The target is a Bardet-Biedl syndrome 4 protein-like sequence from a tetrapod, possibly a single domain of the protein. Its binding site is mostly helical and mixes nonpolar side chains with positively charged arginines and lysines. The binder is a 74-residue minibinder with two helices.

Target sequence: MLGKIHLLEGCMDKAVEVYKKAVEFSPENTELHTTLGLLYLQLGFYQKAFEHLGNALSYDPTNYKAILAAGSMMQTHGDFDVALTKYRAVACNVPESAPLWNNIGMCFFGKKKYVAAISCLKRANYLAPFDWKILHNLGLVHLAMQQYASAFHFLSAAINFQPKMGELYMLL

Starting binder: SKEEDIRGLRLILGEMRETRAELRRQMVQLKRMRRRNPELAEEFSKLIEKLSELLEEIEEEIEEVEEEIEALAR

Folding the sequences together gives this model.
């Protein structure tokens, strides 16, 4: 309760102290561990974040929020294959999760598998069409692929004559 | 579990196969448009070449996922 109030006030240091005390009182509470792990991750304390997210996953291995947080941490350290293993294990349970598909796509992007990344990011965009983070990530993948600025210009011109050519923009 | 892992990979594979099918349809359309628009033939040829590169990439990526599923199924 008090930890959520401190998050609303934007004071992450105070929120950390409240959640640390709450975990001491209820050490098996996966939501407390997940929240504390996310706070440590935002503050850049990766070891502590890993410990708490690991605790949350040991009590509930299918906790969607903990998996997204742990996978995000692994992606930050370049462990894309490990992150993908975590994400795909829960994908059947939450196949309509835009954040999940976004993170899967960014794992493929980190592995330089750009067409697979686009496949997953397009599903995320379908699920959440106006999420700026997903749109930004689609832009990053297209930017990493060469020559598409020229293709985009050409497609724009072709669309003025041939509306069917607009389907190629879905790769952008 | 292995079963959940395989199911998750199959969901990902499904999205990749849909992308491949779309790229194949666009290739057919681009080649048709190149024939019908000789004044733009060079521009269409650049797009066709790029699309061919993307098709080769997704084919390789699909094969890697298929092999991973087979490895887990053993």
């Amino acid at each position: 309760m008090l930890g959520k109030i401190h998050l609303l006030e934007g004071c992450m240091d105070k929120a950390v102290e409240v959640y640390k005390k709450a975990v001491e009182f209820s050490p098996e509470n996966t939501e407390l561990h997940t929240t504390l792990g996310l706070l440590y991750l935002q503050l850049g304390f990766y070891q502590k974040a890993f410990e708490h997210l690991g605790n949350a996953l040991s009590y509930d291995p299918t906790n969607y929020k903990a998996i997204l947080a742990a996978g995000s941490m692994m992606q930050t350290h370049g462990d894309f294959d490990v992150a993908l293993t975590k994400y795909r294990a829960v994908a059947c349970n939450v196949p309509e999760s835009a954040p999940l598909w976004n993170n899967i796509g960014m794992c493929f992007f980190g592995k330089k598998k750009y067409v697979a990344a686009i496949s997953c990011l397009k599903r995320a965009n379908y699920l959440a069409p106006f999420d700026w983070k997903i749109l930004h990530n689609l832009g990053l993948v297209h930017l990493a692929m060469q020559q598409y600025a020229s293709a985009f210009h050409f497609l724009s011109a072709a669309i003025n004559f041939q509306p069917k050519m607009g389907e190629l923009y879905m790769l952008l | 579990s292995k079963e959940e892992d395989i199911r998750g990979l199959r969901l990902i594979l499904g999205e990749m196969r849909e992308t491949r099918a779309e790229l194949r349809r666009q290739m057919v359309q681009l080649k048709r448009m190149r024939r019908r628009n000789p004044e733009l033939a060079e521009e269409f040829s650049k797009l066709i070449e790029k699309l061919s590169e993307l098709l080769e990439e997704i084919e390789e990526e699909i094969e890697e996922v298929e092999e991973e599923i087979e490895a887990l199924a053993r």

All structures and binding effects here come from computation, not from measurement. Each step edits the best design so far, called the template, and is compared with it. Edited residues always belong to the binder, and the residues they touch belong to the target.

## Step 1: Leu9 and Glu64

Leu9 rests against target Arg88, and Glu64 forms a salt bridge with target Lys113. With lysine in place of Leu9 and aspartate in place of Glu64, which way would binding move?

Sharply downward, the prediction says. No reliable bound arrangement emerges. Lysine may repel Arg88, and the shorter aspartate may fall short of Lys113.

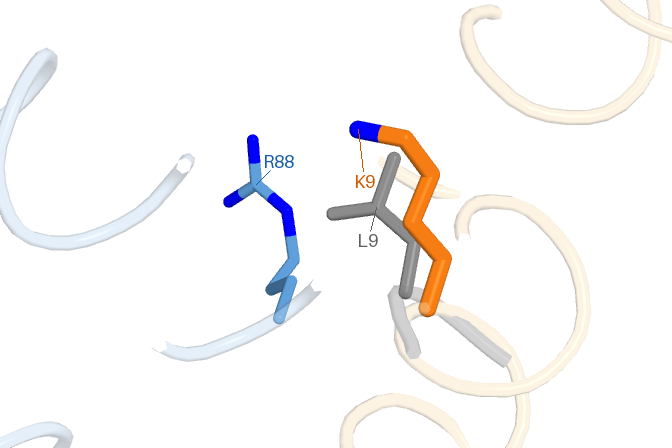
Lysine in place of Leu9 near Arg88, with the old side chain gray, the new one orange and the target blue. Only one of the repeated predictions is pictured each time, with dashes for its possible hydrogen bonds; a bond that most other predictions lack is treated as absent in the text.

## Step 2: Leu9, Leu40 and Leu47

Leu9 touches target Arg88, Leu47 touches target Ala151, and Leu40, in a loop, has no regular partner. Would phenylalanine in place of all three be an upgrade?

No, a predicted downgrade. The binder's placement becomes uncertain. Rigid rings may fit poorly where leucines sat, though no single edit can be blamed.

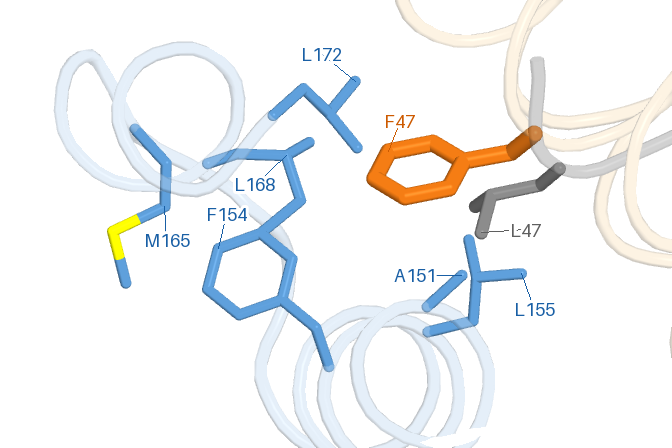
Phenylalanine in place of Leu47, with target Ala151, Phe154, Leu155 and Leu168.

## Step 3: Gly8 and Glu43

Gly8 grazes target Arg88, Ala91 and Cys92, while Glu43 lies against target Phe154. Is a variant with tyrosine in place of Gly8 and tryptophan in place of Glu43 better, worse or the same?

Much worse, as modelled, with no dependable fit. Glycine lets a helix approach closely, so a ring at position 8 could hold the surfaces apart. The tryptophan may contribute too.

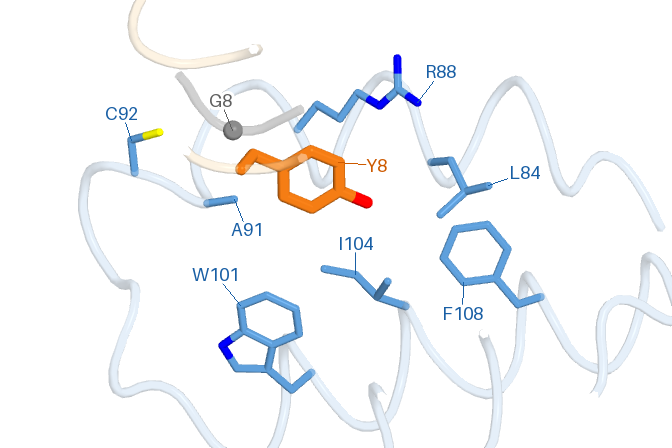
Tyrosine in place of Gly8, with target Arg88, Ala91, Cys92 and Trp101.

## Step 4: Glu15, Met16 and Glu57

Glu15 touches target Trp101 and forms a salt bridge with Arg123. Met16 meets target Ala116, and Glu57 hydrogen-bonds to the backbone of target Tyr114 and Val115. Does lysine in place of both glutamates, with glutamine in place of Met16, help, hurt or do neither?

It is predicted to hurt badly, and the binder finds no settled position. Two charge reversals facing a positively charged site are a likely cause.

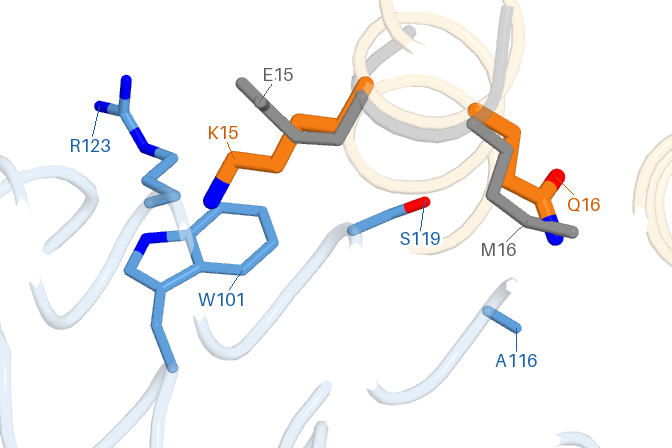
Lysine in place of Glu15 and glutamine in place of Met16, overlaid on the template's pose beside target Trp101, Ala116 and Arg123.

## Step 5: Gln26 and Asn37

Gln26 touches target Leu168 and hydrogen-bonds to the backbone of Glu167, while Asn37, in a loop, has no lasting contact. What direction does binding take with glutamate in place of Gln26 and leucine in place of Asn37?

No real change is predicted. Neither new residue holds on to the target, and binder Leu54 loses touch with target Val115 and Met145. These lost contacts appear to matter little.

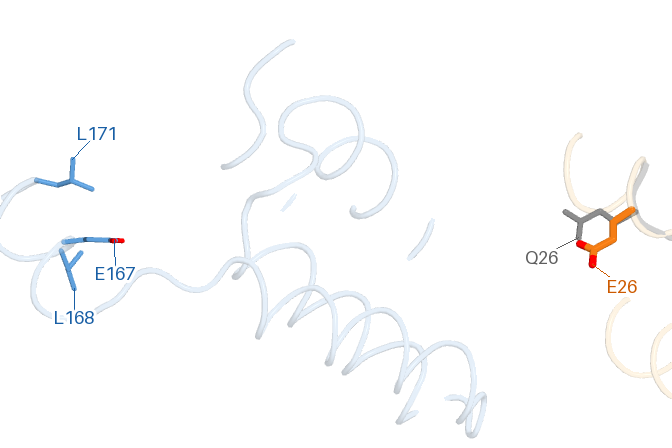
Glutamate in place of Gln26, with target Glu167, Leu168 and Leu171.

## Step 6: Leu9, Ile12 and Glu64

Ile12 nestles against target Trp101, Ile104 and Phe108. Leu9 meets target Arg88, and Glu64 pairs with target Lys113. Is there any benefit from lysine in place of Leu9, valine in place of Ile12 and arginine in place of Glu64?

None; the set is a large predicted liability, and no convincing complex forms. Valine may underfill the nonpolar patch, while both new positive charges would face like charges.

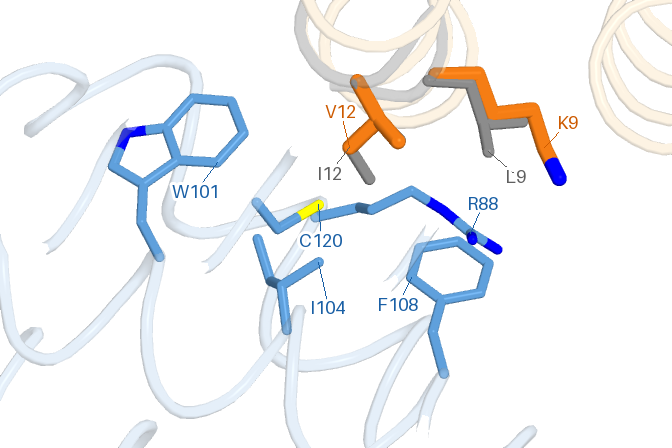
Valine in place of Ile12 and lysine in place of Leu9, with target Arg88, Trp101, Ile104 and Phe108.

## Step 7: Glu15 and Glu61

Glu15 pairs with target Arg123. Glu61 lies along target Lys113 and hydrogen-bonds to the backbone of Ala116. If the template acquires glutamine in place of Glu15 and lysine in place of Glu61, where does binding go?

Far downward, by computation, leaving the bound position unclear. Glutamine cannot form a salt bridge, and lysine cannot accept a backbone hydrogen bond, so two anchors probably go at once.

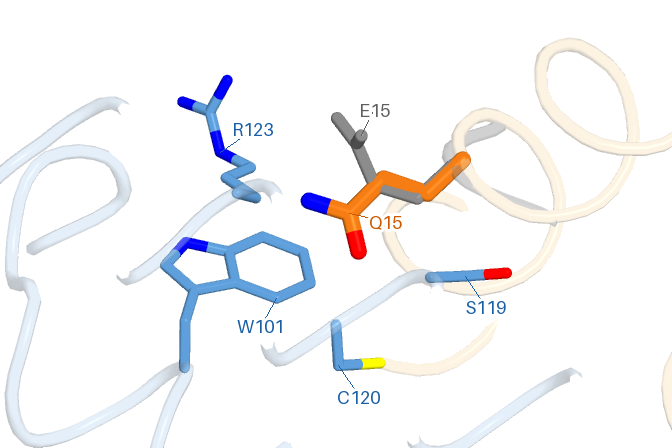
Glutamine in place of Glu15, overlaid on the template's pose beside target Trp101, Ser119 and Arg123.

## Step 8: Leu11 and Glu68

Leu11 sits against target Ala91, Cys92 and Trp101, and Glu68 forms a salt bridge with target Arg88. Suppose proline goes in place of Leu11 and histidine in place of Glu68: is that an upgrade?

No, a severe predicted downgrade, without a trustworthy pose. Proline probably distorts the first helix, and histidine lacks the negative charge that suits Arg88.

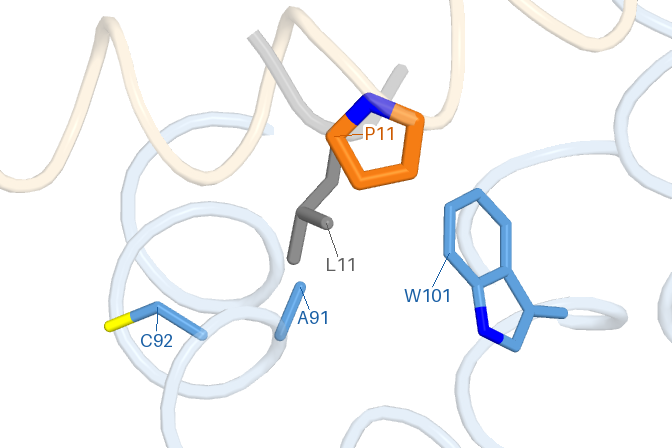
Proline in place of Leu11, with target Ala91, Cys92 and Trp101.

## Step 9: Arg7 and Glu57

Arg7 touches target Cys92. Glu57 touches target Val115 and hydrogen-bonds to its backbone and that of Tyr114. Is binding better, worse or the same with glutamine in place of Arg7 and methionine in place of Glu57?

Better, as predicted, and this variant becomes the template. Gln7 keeps the Cys92 contact, and Met57 trades the hydrogen bonds for packing against Tyr114 and Val115, while binder Leu54 leaves Val115. A flexible nonpolar chain may suit that surface, and removing arginine may ease repulsion, but their shares are unknown.

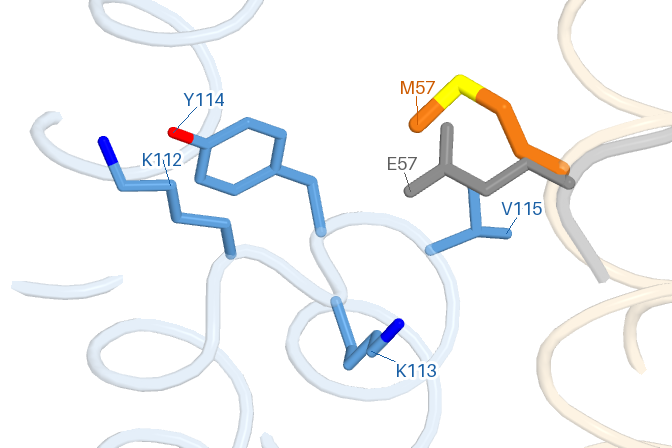
Methionine in place of Glu57, with target Lys112, Lys113, Tyr114 and Val115.

## Step 10: Gly8, Met57 and Leu72

Met57 covers target Tyr114 and Val115, while Gly8 and Leu72 both skim target Arg88. How would you rate leucine in place of Gly8, phenylalanine in place of Met57 and aspartate in place of Leu72?

They hurt greatly in the prediction, which cannot place the binder with confidence. Crowding at position 8 is again plausible, and phenylalanine may adapt less well than methionine.

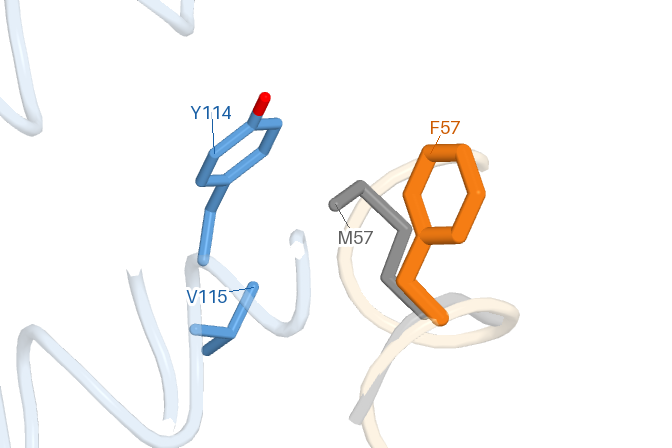
Phenylalanine in place of Met57, overlaid on the template's pose beside target Tyr114 and Val115.

## Step 11: Asp5 and Glu15

Asp5 forms a salt bridge with target Arg88, as Glu15 does with target Arg123. With tyrosine in place of Asp5 and aspartate in place of Glu15, does binding change direction?

Predicted binding deteriorates, and the binder shifts. Tyr5 lands on target Ala91 and Trp101, while Asp15 hydrogen-bonds to Ser119 and pairs with Lys122. The new contacts apparently do not repay the loss of both arginine salt bridges.

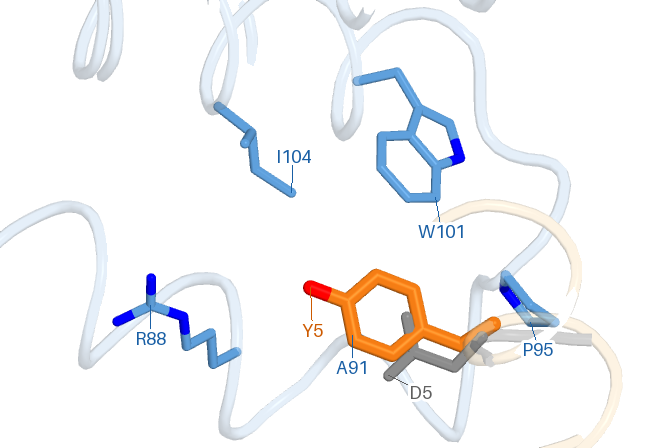
Tyrosine in place of Asp5, with the old binder overlaid on the new pose beside target Arg88, Ala91 and Trp101.

## Step 12: Gln7 and Ile12

Gln7 touches target Cys92, and Ile12 occupies the target's Trp101, Ile104 and Phe108 patch. Does any benefit come from isoleucine in place of Gln7 and phenylalanine in place of Ile12?

None; the pair is a predicted liability. Ile7 still meets Cys92, and Phe12 keeps the patch while also reaching target Arg88. The contacts do not explain the decline, though the ring may fit awkwardly.

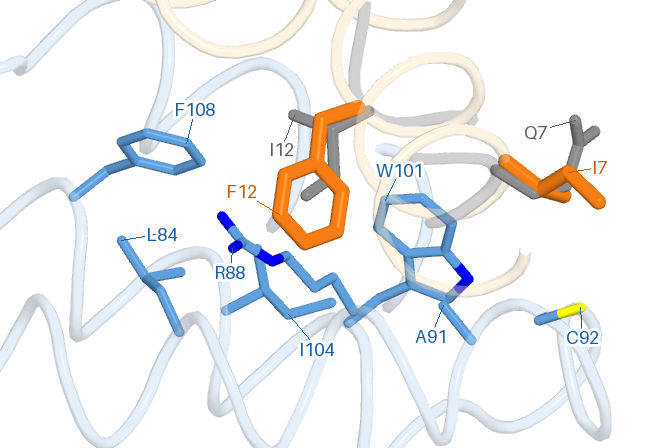
Phenylalanine in place of Ile12 and isoleucine in place of Gln7, with target Cys92, Trp101, Ile104 and Phe108.

## Step 13: Leu9, Leu23 and Ile58

Leu9 lies against target Arg88. Ile58 rests on target Val115, which Leu23 only brushes. Which way would binding move with asparagine in place of Leu9, tyrosine in place of Leu23 and alanine in place of Ile58?

Strongly upward, the prediction says, and all three edits enter the template. Asn9 and Ala58 keep the old partners, and Tyr23 grazes target Val115 and Ile118. Binder Glu4, Ile12 and Thr19 gain contact with target Ala89, Arg88 and Val115, respectively. Smaller side chains at 9 and 58 may let the helices settle closer, but no edit is tested alone.

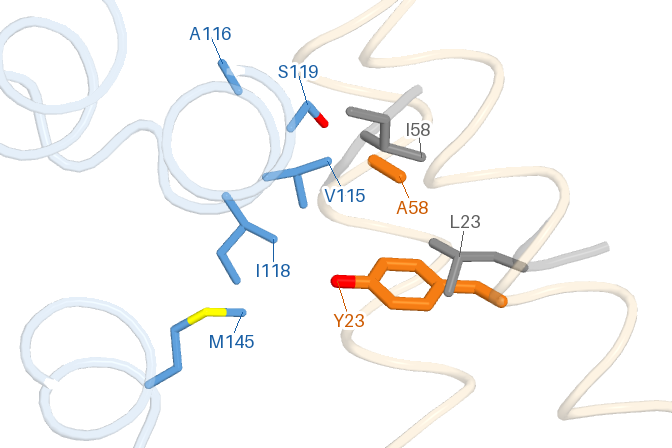
Alanine in place of Ile58 and tyrosine in place of Leu23, with target Val115, Ala116 and Ile118.

## Step 14: Glu4, Leu11 and Ile12

Glu4 touches target Ala89 and Cys92, Leu11 meets target Ala91 and Trp101, and Ile12 fills the nonpolar patch. Would tryptophan in place of both Glu4 and Ile12, with phenylalanine in place of Leu11, be an upgrade?

No, a steep predicted downgrade. Trp4 reaches target Asn93 and Phe11 reaches Pro95, but Trp12 loses Trp101 and Cys120. Binder Glu15 also loses its salt bridge to target Arg123, suggesting that the added bulk unseats the helix.

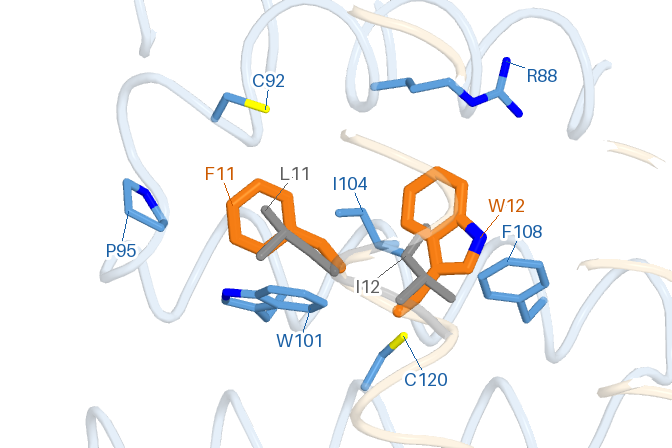
Tryptophan in place of Ile12 and phenylalanine in place of Leu11, with target Pro95, Trp101, Ile104 and Phe108.

## Step 15: Gln7, Glu15 and Met16

Gln7 skims target Cys92, Glu15 pairs with target Arg123, and Met16 touches target Ala116. Is methionine in place of Gln7, alanine in place of Glu15 and phenylalanine in place of Met16 better, worse or the same?

Worse, as modelled. Met7 changes little, Phe16 adds target Phe108 and Ser119, and Ala15 gives up Arg123. Binder Glu18 takes over that salt bridge, perhaps imperfectly, while binder Asp5 loses its bridge to target Arg88.

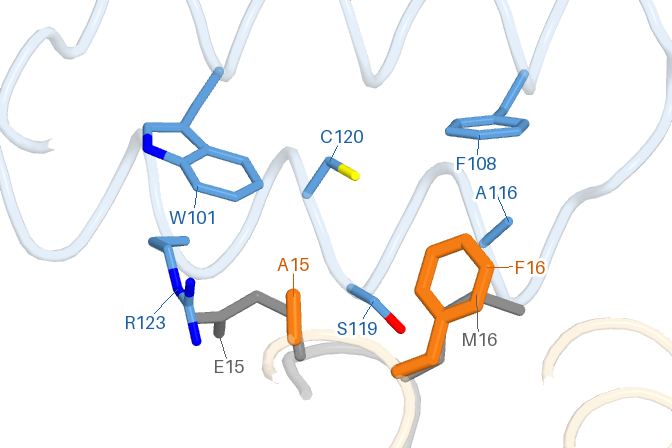
Alanine in place of Glu15 and phenylalanine in place of Met16, with target Trp101, Phe108, Ala116 and Arg123.

## Step 16: Gly8, Tyr23 and Glu68

Gly8 grazes target Arg88 and Cys92, Tyr23 grazes target Val115 and Ile118, and Glu68 pairs with Arg88. Does serine in place of Gly8, leucine in place of Tyr23 and arginine in place of Glu68 help, hurt or do neither?

It hurts predicted binding. Ser8 hydrogen-bonds to the backbone of Arg88 and Cys92, but Leu23 has no stable partner, and Arg68 puts positive charge beside Arg88. That repulsion may outweigh the new bonds.

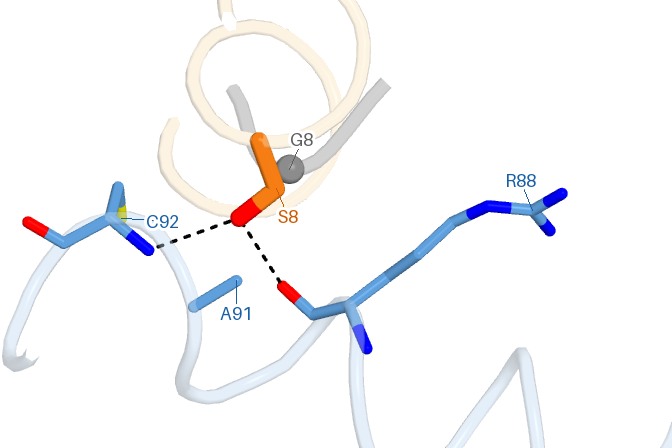
Serine in place of Gly8, with target Arg88, Ala91 and Cys92.

## Step 17: Glu59 and Arg74

Neither Glu59 nor Arg74 has a lasting target contact. What direction does binding take with leucine in place of Glu59 and glutamine in place of Arg74?

Predicted binding stays about level, so the template stands. Both new residues remain off the interface, which probably explains it, although binder Met57 loses touch with target Tyr114.

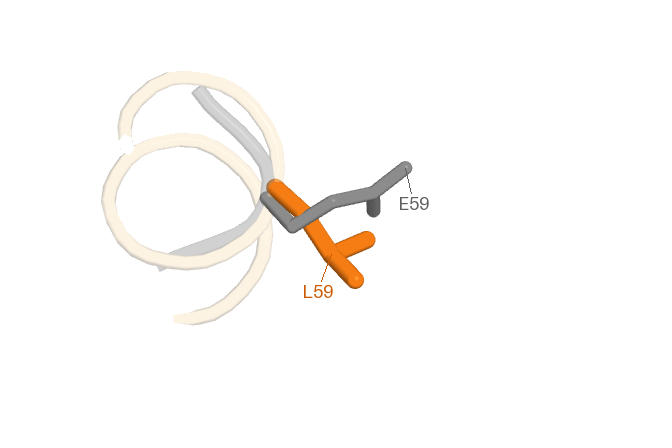
Leucine in place of Glu59, with no target residue near enough to draw.

## Step 18: Asp5, Met16 and Glu64

Asp5 pairs with target Arg88, Met16 touches target Ala116, and Glu64 pairs with target Lys113. Is there any benefit from glutamate in place of Asp5, leucine in place of Met16 and serine in place of Glu64?

None; together they are a predicted liability. Leu16 adds target Val115, but Glu5 moves to Ala89 and Ser64 holds nothing. Losing two salt bridges is the likely cost.

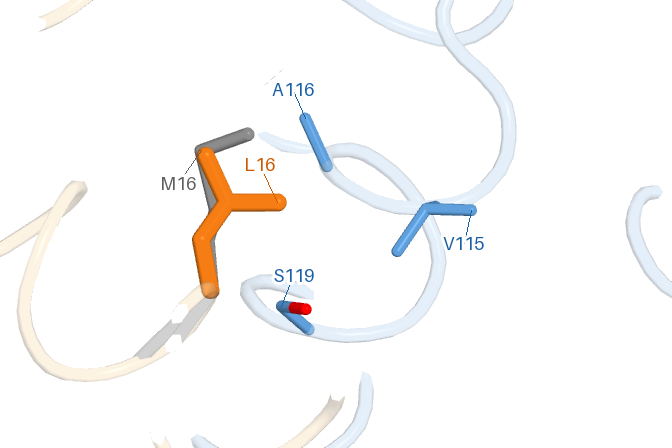
Leucine in place of Met16, with target Val115, Ala116 and Ser119.

## What the predictions favor

The best design comes from step 13 and is predicted to bind far better than the start, with a confidently modelled interface. It carries Gln7 and Met57 from step 9, plus Asn9, Tyr23 and Ala58.

Final binder: SKEEDIQGNRLILGEMRETRAEYRRQMVQLKRMRRRNPELAEEFSKLIEKLSELLEMAEEEIEEVEEEIEALAR

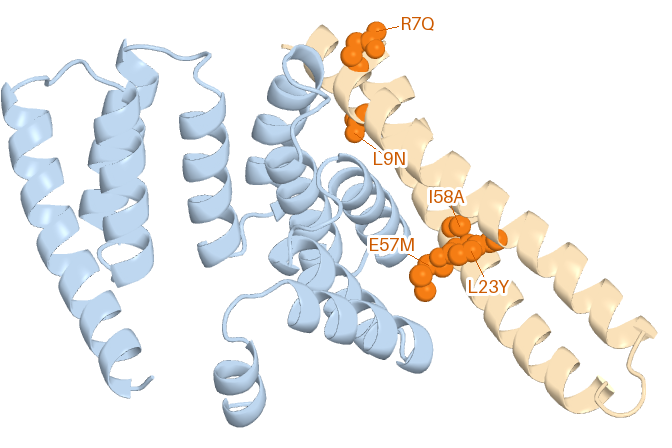
The final complex, with the target pale blue, the binder pale orange and side chains changed from the start as orange spheres.

Because edits come in groups, preferences at single positions remain inferences. On the first helix, the predictions favor medium-sized nonpolar side chains: Leu11 against target Ala91 and Trp101, Ile12 against Trp101, Ile104 and Phe108, and Met16 against Ala116. Binder Thr19 adds a hydrogen bond to target Ser119. On the second helix, they favor flexible Met57 and small Ala58 over target Val115, with Glu61 hydrogen-bonding to the nearby target backbone.

Around this core they favor acids of the right reach: binder Asp5 and Glu68 for target Arg88, Glu15 for Arg123, Glu22 for Lys122, and Glu64 for Lys113. Every variant that alters Glu15 is predicted to bind worse, even with aspartate.

The predictions disfavor positive charges facing the target's arginines and lysines, proline within the first helix, anything larger than glycine at binder position 8, and aromatic rings at positions 11 and 12.